# Fitting a minibinder to a DUF4143 domain

A phenylalanine side chain, surrounded by nonpolar binder residues, marked this site on a bacterial DUF4143 domain-containing protein. Every structure here was modelled, and every effect came from comparing predicted interfaces, with nothing measured.

Target: MKRKKVLKQTRKLFAEIRKNKNFSGILAIQKQLLKDYEEDITKYVEGLDKGKVKAVYNHISTFLAKENKRFQVTKIGKNARNRDYISCVEWLADAGVINMCYCLSQLELPLKGNYDPKLYKIYYKDTGLLIASLDEEAQEDLRANKNFGTYKGAIYENIVADMLVKQGYNLYYYSSNKPALEMDFFVRDANSLIPIEVKANDGATISLNKLLKDKKYTDIKYGIKLGYKNIGFNGKFYTFPYFLTFLLKKFISAS

Starting 94-residue minibinder: MSDRFDFFRLSEEDLRVVLVRTINYIPLIEALSDEDLDDLEEVLEGFEDGEDIVPVFRSFLEILKRIGVVSPDFNIDLFEEIVRKNLEDGEEDR

Backbone model:
Amino acid sequence: MKRKKVLKQTRKLFAEIRKNKNFSGILAIQKQLLKDYEEDITKYVEGLDKGKVKAVYNHISTFLAKENKRFQVTKIGKNARNRDYISCVEWLADAGVINMCYCLSQLELPLKGNYDPKLYKIYYKDTGLLIASLDEEAQEDLRANKNFGTYKGAIYENIVADMLVKQGYNLYYYSSNKPALEMDFFVRDANSLIPIEVKANDGATISLNKLLKDKKYTDIKYGIKLGYKNIGFNGKFYTFPYFLTFLLKKFISAS
Amino acid sequence: MSDRFDFFRLSEEDLRVVLVRTINYIPLIEALSDEDLDDLEEVLEGFEDGEDIVPVFRSFLEILKRIGVVSPDFNIDLFEEIVRKNLEDGEEDR
């Protein structure tokens, strides 16, 4: 029953691609989805400023297009203050519109007290919303099929975030200049902290190798790299193709 | 790096979940030709008609490999062999 609805939606997307012979038909469907969600926000928000909730909602893609992807309220408006918007962000998370991903302070267990509640990334729960929200800055690139690898990276990162949360994980990331380390996701399994790197292309695995080489990270036993690669293991980290992401909890729990 | 398909002990249900989730997001991120769409619709028909999931999933992997979602050197034959052996072992245990 749940599958029937998902497959019906999938066939609708196929029909739009066939009809339009390009990516723009998909954008039209996703733009309508974006508008439907905004209308639902207007209808169901209580006790908060609806305009501020909608402002957060409409600016999520701006943060995802940036290098560090951190949510910054000052990008919403010149006079915006974090205390004026934090309840709006929390409402969207509670309503199931977004997934939160907090920055770890230290790469060790326990995670309580090891993340900064003020430093976070936001992902759309519905990845189609991300695609629709990119049309204002990325439309020429999408039409020209240029920089598609960059958009694929952001889209796959959002898909992975959704898949991990649906498996029951809380999402964390890490970003530091000293040492220079960035990791897309961390999840917890029992006594282990599992770094997960999402790659849209065959880039270097510099951060993952640094984490696994340094013995001070005693709670990190292995890592996972997701991409278009084969299933593999090199003695330090596993590689999995993206289509196996939804089974990662089964793998991690058995390890 | 070696292929270790035995890292997962995949069930028929696991294959169904992966197929449904993957085929849903593919049109959002990948450029699909008319041939790709025809082949994906055939995969959906086999899935919905209740065909054996293993050959349906194999057909799906062939498409994913062709469109670049899966590595061109992904060994589908070995993957299928390992999946079939896991399913046989599970049936004997029941």

That phenylalanine, the target's Phe243, met the binder's first and third helices, while target Phe14 met the first and second. Each mutant was compared with the parent, the best design up to that point. All changes were in the binder.

## 1. Val17Ile and Leu37Phe

Relative to the parent, Val17Ile with Leu37Phe left the predicted association about the same. Ile17, in helix 1, still touched target Phe246, and Phe37, in helix 2, still covered target Phe14, Ile17 and Arg18. Both larger side chains apparently fitted without finding new partners.

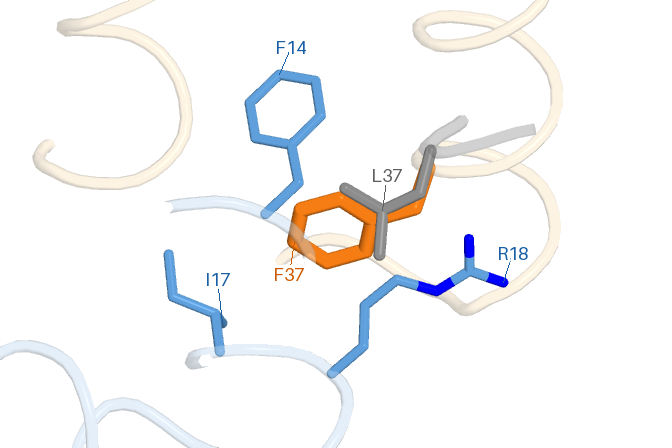
Leu37Phe beside target Phe14, Ile17 and Arg18, with the old side chain gray, the new one orange and target residues blue. These views use one predicted model apiece and draw its polar contacts as dashes; the text follows the consensus of the predictions, so the two can differ.

## 2. Ser2Ala and Tyr25His

With Ser2Ala and Tyr25His, the complex was expected to form about as readily. Position 2 had no lasting contact either way. In helix 1, His25 kept the tyrosine's packing against target Ile159 and Met163, reached Phe246 and hydrogen-bonded to Asp162, so a smaller, more polar ring seemed an adequate substitute.

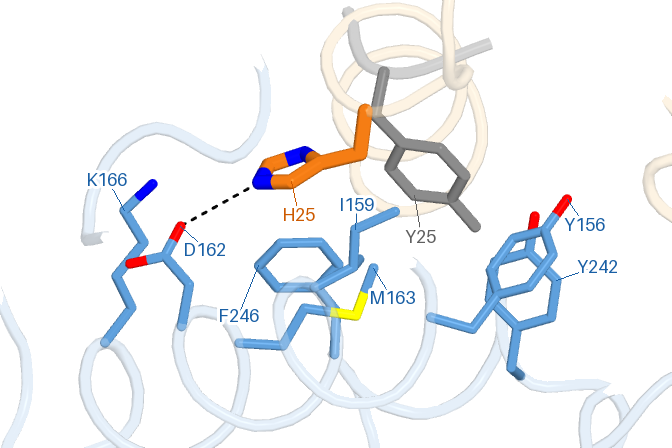
Tyr25His with target Ile159, Asp162, Met163 and Phe246.

## 3. Val18Phe and Asn75Ser

The sequence containing Val18Phe and Asn75Ser was predicted to bind far more loosely. In helix 1, Phe18 kept target Phe243 but traded Leu247 for Phe246, while binder Thr22 and Phe57 lost their hold on Phe243. The ring may have crowded this cluster, although loop residue 75 changed too, gaining a backbone hydrogen bond with target Asn230.

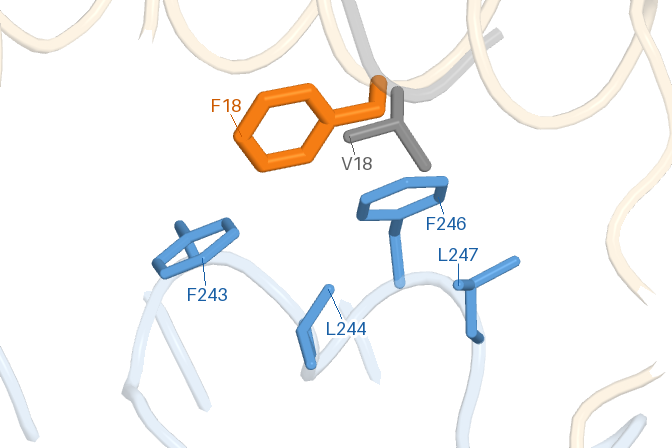
Val18Phe among target Phe243, Leu244, Phe246 and Leu247.

## 4. Val18Tyr, Leu40Trp and Ser71Ile

Val18Tyr, Leu40Trp and Ser71Ile together greatly weakened the predicted association, and the binder could not be placed reliably. Previously, Val18 had touched target Phe243 and Leu247, Leu40 in helix 2 had touched Phe14, and the Ser71 loop had paired with the backbone of Tyr228. Excess bulk was plausible, but no single change could be blamed.

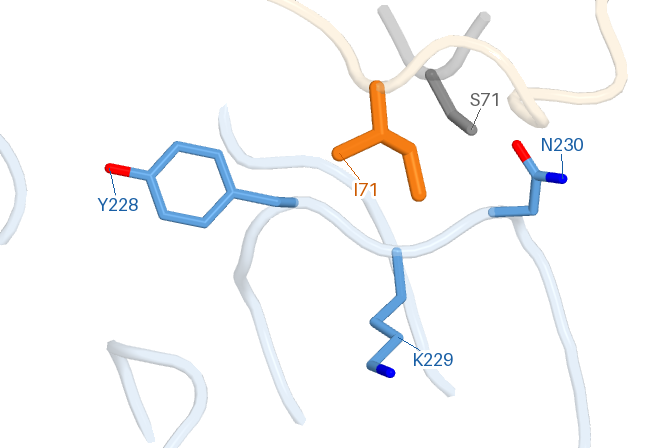
Ser71Ile near target Tyr228, Lys229 and Asn230.

## 5. Leu10Met, Glu13Leu and Glu30Pro

After Leu10Met, Glu13Leu and Glu30Pro, the modelled complex formed about as readily. Met10, in a loop, settled against target Leu247, while positions 13 and 30 gave up salt bridges to target Arg3 and Lys152. Those charge pairs were perhaps worth little, or the new packing offset their loss.

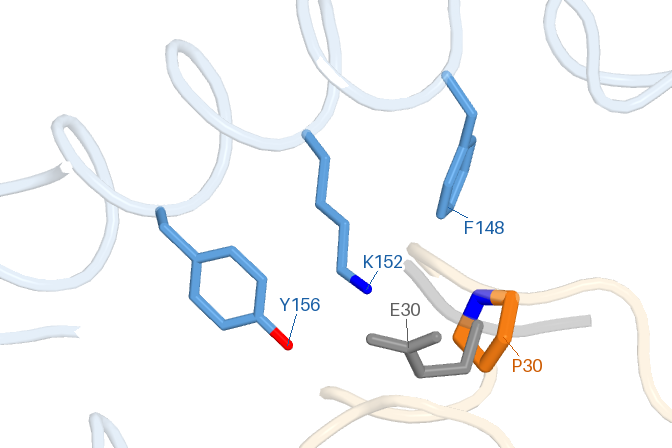
Glu30Pro near target Phe148, Lys152 and Tyr156.

## 6. Arg9Lys, Val20Ala and Glu30Leu

The mutant carrying Arg9Lys, Val20Ala and Glu30Leu bound with essentially unchanged predicted tightness. Lys9 preserved a backbone hydrogen bond with target Lys250. Ala20, in helix 1, kept target Arg3 but lost Val6 and Leu7, and Leu30 only grazed Lys152. The contacts did not explain why these losses were tolerated.

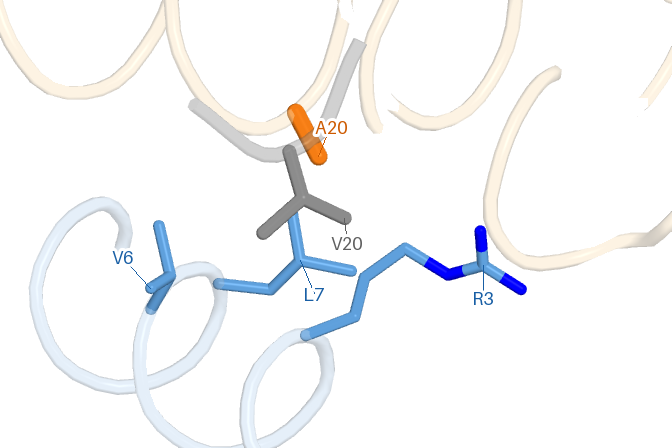
Val20Ala facing target Arg3, Val6 and Leu7.

## 7. Val20Leu and Ile29Met

Val20Leu with Ile29Met strengthened the predicted association, and this mutant became the parent. Leu20 met the same target residues as valine, Arg3, Val6 and Leu7. At the end of helix 1, Met29 kept target Tyr156 and added Ile159. Longer nonpolar side chains probably filled these surfaces better, though their separate shares were unknown.

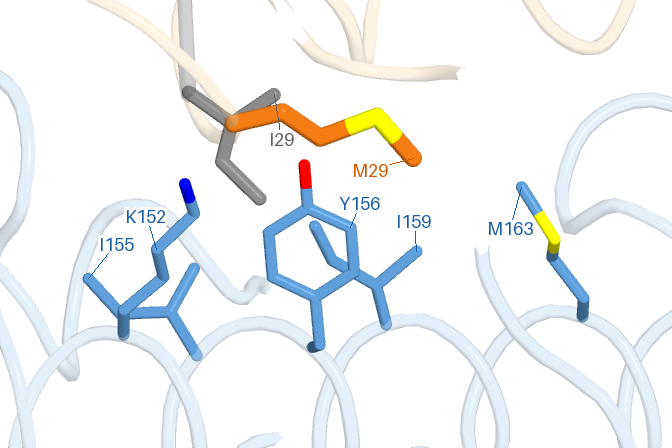
Ile29Met among target Lys152, Ile155, Tyr156, Ile159 and Met163.

## 8. Glu30Pro and Leu64Thr

With Glu30Pro and Leu64Thr, the complex was expected to form far less readily. Pro30 exchanged polar bonds to target Lys152 and Tyr156 for packing against Phe23, Leu142 and Phe148. In helix 3, Thr64 lost the leucine's contact with target Phe243. Since Pro30 had been tolerated in mutant 5, suspicion fell on the short, polar threonine, although the parent also differed.

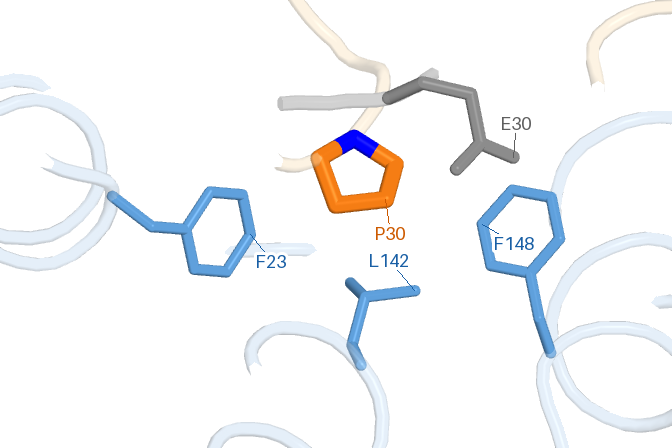
Glu30Pro with target Phe23, Leu142 and Phe148, the old binder overlaid on the new pose.

## 9. Val17Ile, Arg21His and Glu30Tyr

The sequence containing Val17Ile, Arg21His and Glu30Tyr was predicted to bind more tightly and became the parent. Ile17 restored a contact with target Phe246 that His21, also in helix 1, gave up. Tyr30 lay against target Lys152 and kept the hydrogen bond to Tyr156.

Tyrosine can both cover a lysine's hydrocarbon stem and offer a hydroxyl, and losing arginine may have eased repulsion near target Lys166. Neither idea was tested alone, and the binder's N-terminal loop also repacked.

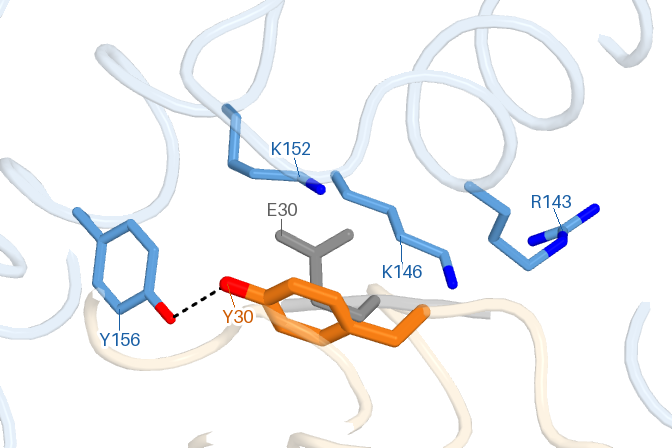
Glu30Tyr among target Arg143, Lys146, Lys152 and Tyr156.

## 10. Leu37Phe, Leu44Ile and Asn75Asp

Relative to the new parent, Leu37Phe, Leu44Ile and Asn75Asp scarcely altered the predicted association. Phe37 again kept its partners, and Asp75 retained a backbone hydrogen bond with target Asn230. In helix 2, Ile44 traded target Arg11 for Leu7 but stayed on Phe14, which seemed to accept varied nonpolar shapes.

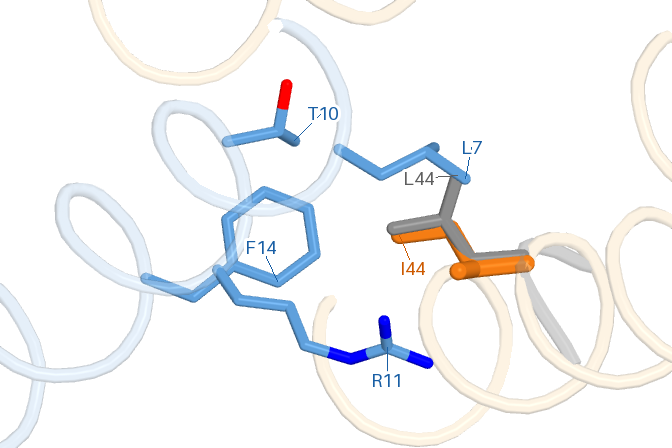
Leu44Ile beside target Leu7, Thr10, Arg11 and Phe14.

## 11. Leu44Asn, Glu45Gln and Phe74Val

After Leu44Asn, Glu45Gln and Phe74Val, the modelled complex formed far less readily. Asn44 put a polar amide against target Phe14, and Gln45 lost a marginal contact with Arg11. Val74, in a loop, kept target Asn230 but no longer reached Ile231, Pro241 or Phe243. Poorer nonpolar cover at either phenylalanine could have caused the drop.

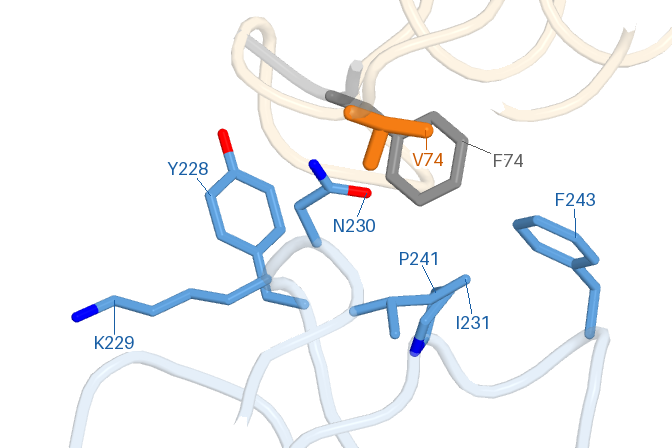
Phe74Val near target Asn230, Ile231, Pro241 and Phe243.

## 12. Phe7Arg, Tyr25Asn and Val70Ile

The mutant carrying Phe7Arg, Tyr25Asn and Val70Ile bound more loosely in the prediction. In the N-terminal loop, Arg7 left target Leu247, Lys250 and Phe251 to hydrogen-bond with the backbone of Ser255. Asn25 hardly reached target Ile159, while Ile70 stayed on Phe243. Replacing two rings with polar groups probably cost useful packing.

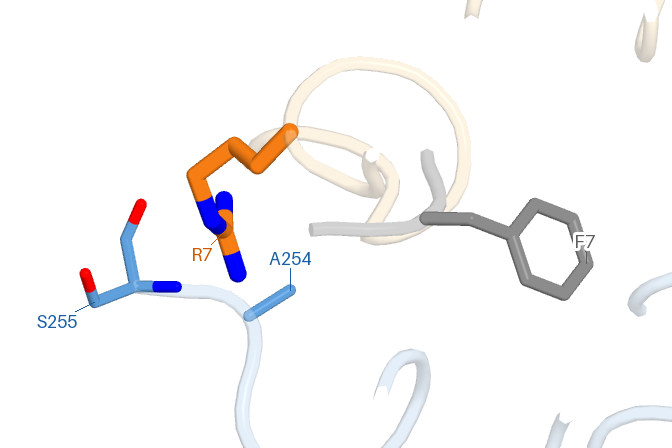
Phe7Arg with target Ala254 and Ser255, the old binder overlaid on the new pose.

## 13. Glu13Asp, Leu61Tyr and Phe79Trp

Glu13Asp, Leu61Tyr and Phe79Trp weakened the predicted association. Asp13 kept the salt bridge to target Arg3, and Tyr61, in helix 3, stayed on Phe243. In helix 4, Trp79 retained target Ile231 and Leu244 but exchanged Phe243 for Leu247. The larger rings may have fitted poorly around Phe243.

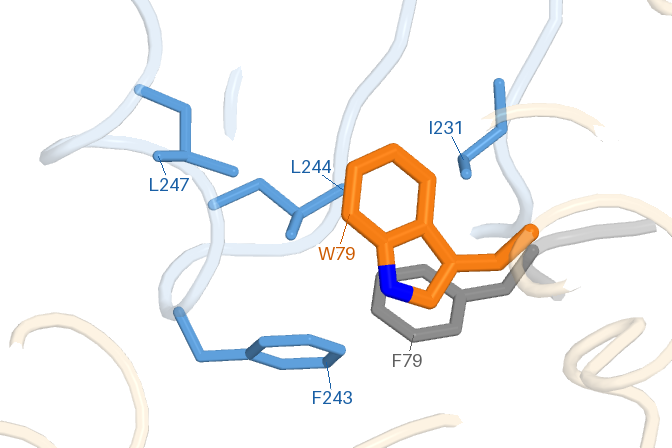
Phe79Trp among target Ile231, Phe243, Leu244 and Leu247.

## 14. Phe8Tyr and Tyr30Gly

With Phe8Tyr and Tyr30Gly, the complex was expected to form less readily. Tyr8 lost the phenylalanine's packing against target Lys250 and Ala254, along with its backbone hydrogen bond to Lys250. Gly30 had no side chain to offer target Lys152 or Tyr156. Either loop's loss could have mattered.

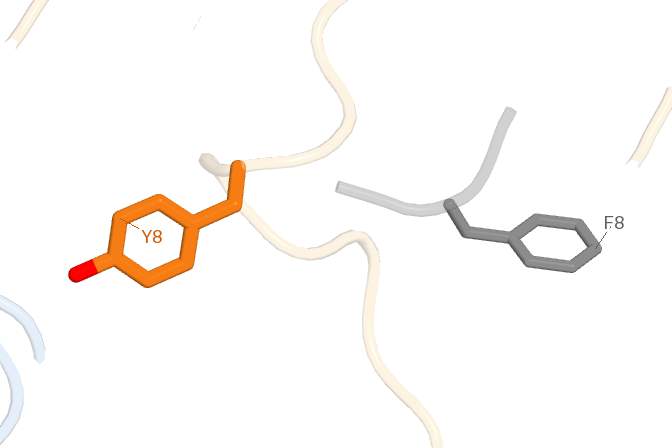
Phe8Tyr, with the old binder overlaid on the new pose and no target residue near enough to draw.

## 15. Ala31Tyr and Val69Ile

The sequence containing Ala31Tyr and Val69Ile was predicted to bind far more loosely. Both loop positions stayed peripheral, with Tyr31 brushing target Phe23 and Arg143, and Ile69 brushing Tyr156 and Tyr228. Farther away, binder Phe5 lost target Gly232, Tyr238 and Phe240. The local contacts did not explain so large a drop.

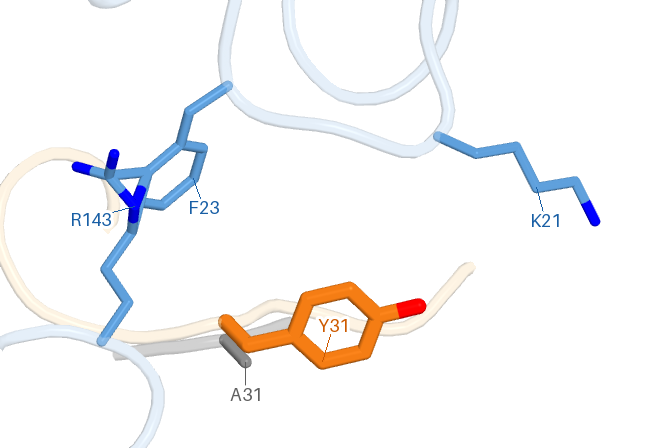
Ala31Tyr near target Lys21, Phe23 and Arg143.

## 16. Ala31Trp and Glu41Met

Ala31Trp with Glu41Met weakened the predicted association. Trp31 gained packing against target Phe23 and a backbone hydrogen bond to Arg143. In helix 2, Met41 stayed on target Phe14 but lost the salt bridge to Arg11. That loss may have mattered, or position 31 may have tolerated bulk poorly, as mutant 15 also suggested.

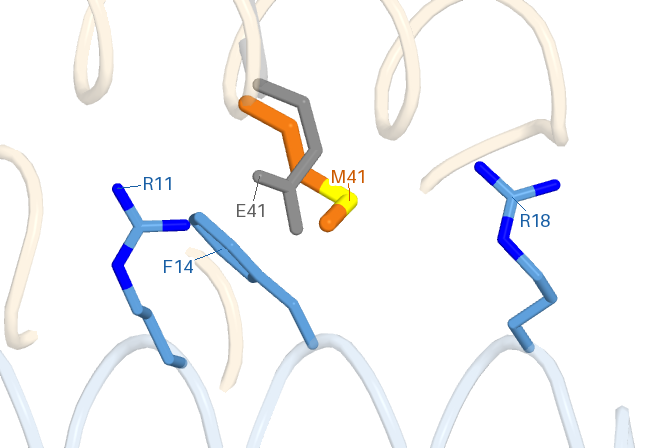
Glu41Met beside target Arg11, Phe14 and Arg18.

## What the target wanted

Mutant 9 was the best overall, carrying Val17Ile, Val20Leu, Arg21His, Ile29Met and Glu30Tyr. It was predicted to bind far better than the start, with a confidently modelled interface.

Final sequence: MSDRFDFFRLSEEDLRIVLLHTINYIPLMYALSDEDLDDLEEVLEGFEDGEDIVPVFRSFLEILKRIGVVSPDFNIDLFEEIVRKNLEDGEEDR

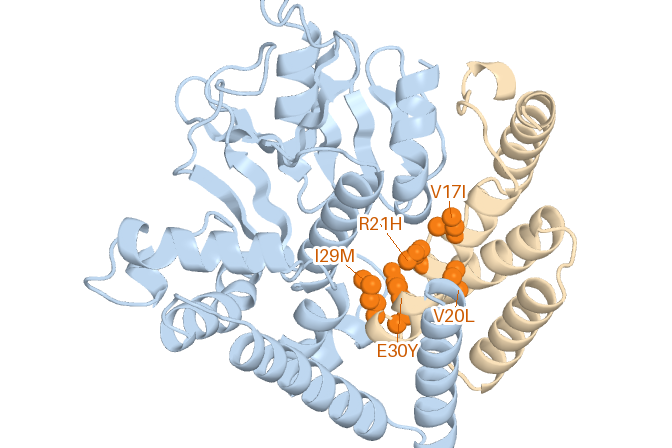
The final complex, with the target pale blue, the binder pale orange and the changed side chains as orange spheres.

With changes always made in groups, the lessons were inferences. The predictions favored close nonpolar packing around target Phe243, supplied by binder Val18, Phe57, Leu61, Val70, Phe74 and Phe79. Target Phe14 suited nonpolar residues at binder positions 37, 40 and 44, edged by acidic side chains facing target Arg11 and Arg18. Binder phenylalanines 5, 7 and 8 covered the target's C-terminal region.

The predictions also favored leucine at binder position 20, a ring at 25, and methionine and tyrosine at 29 and 30 against target Lys152 and Tyr156. They argued against aromatic rings at 18 or 31, larger rings at 61 and 79, and small or polar replacements at 7, 44, 64 and 74.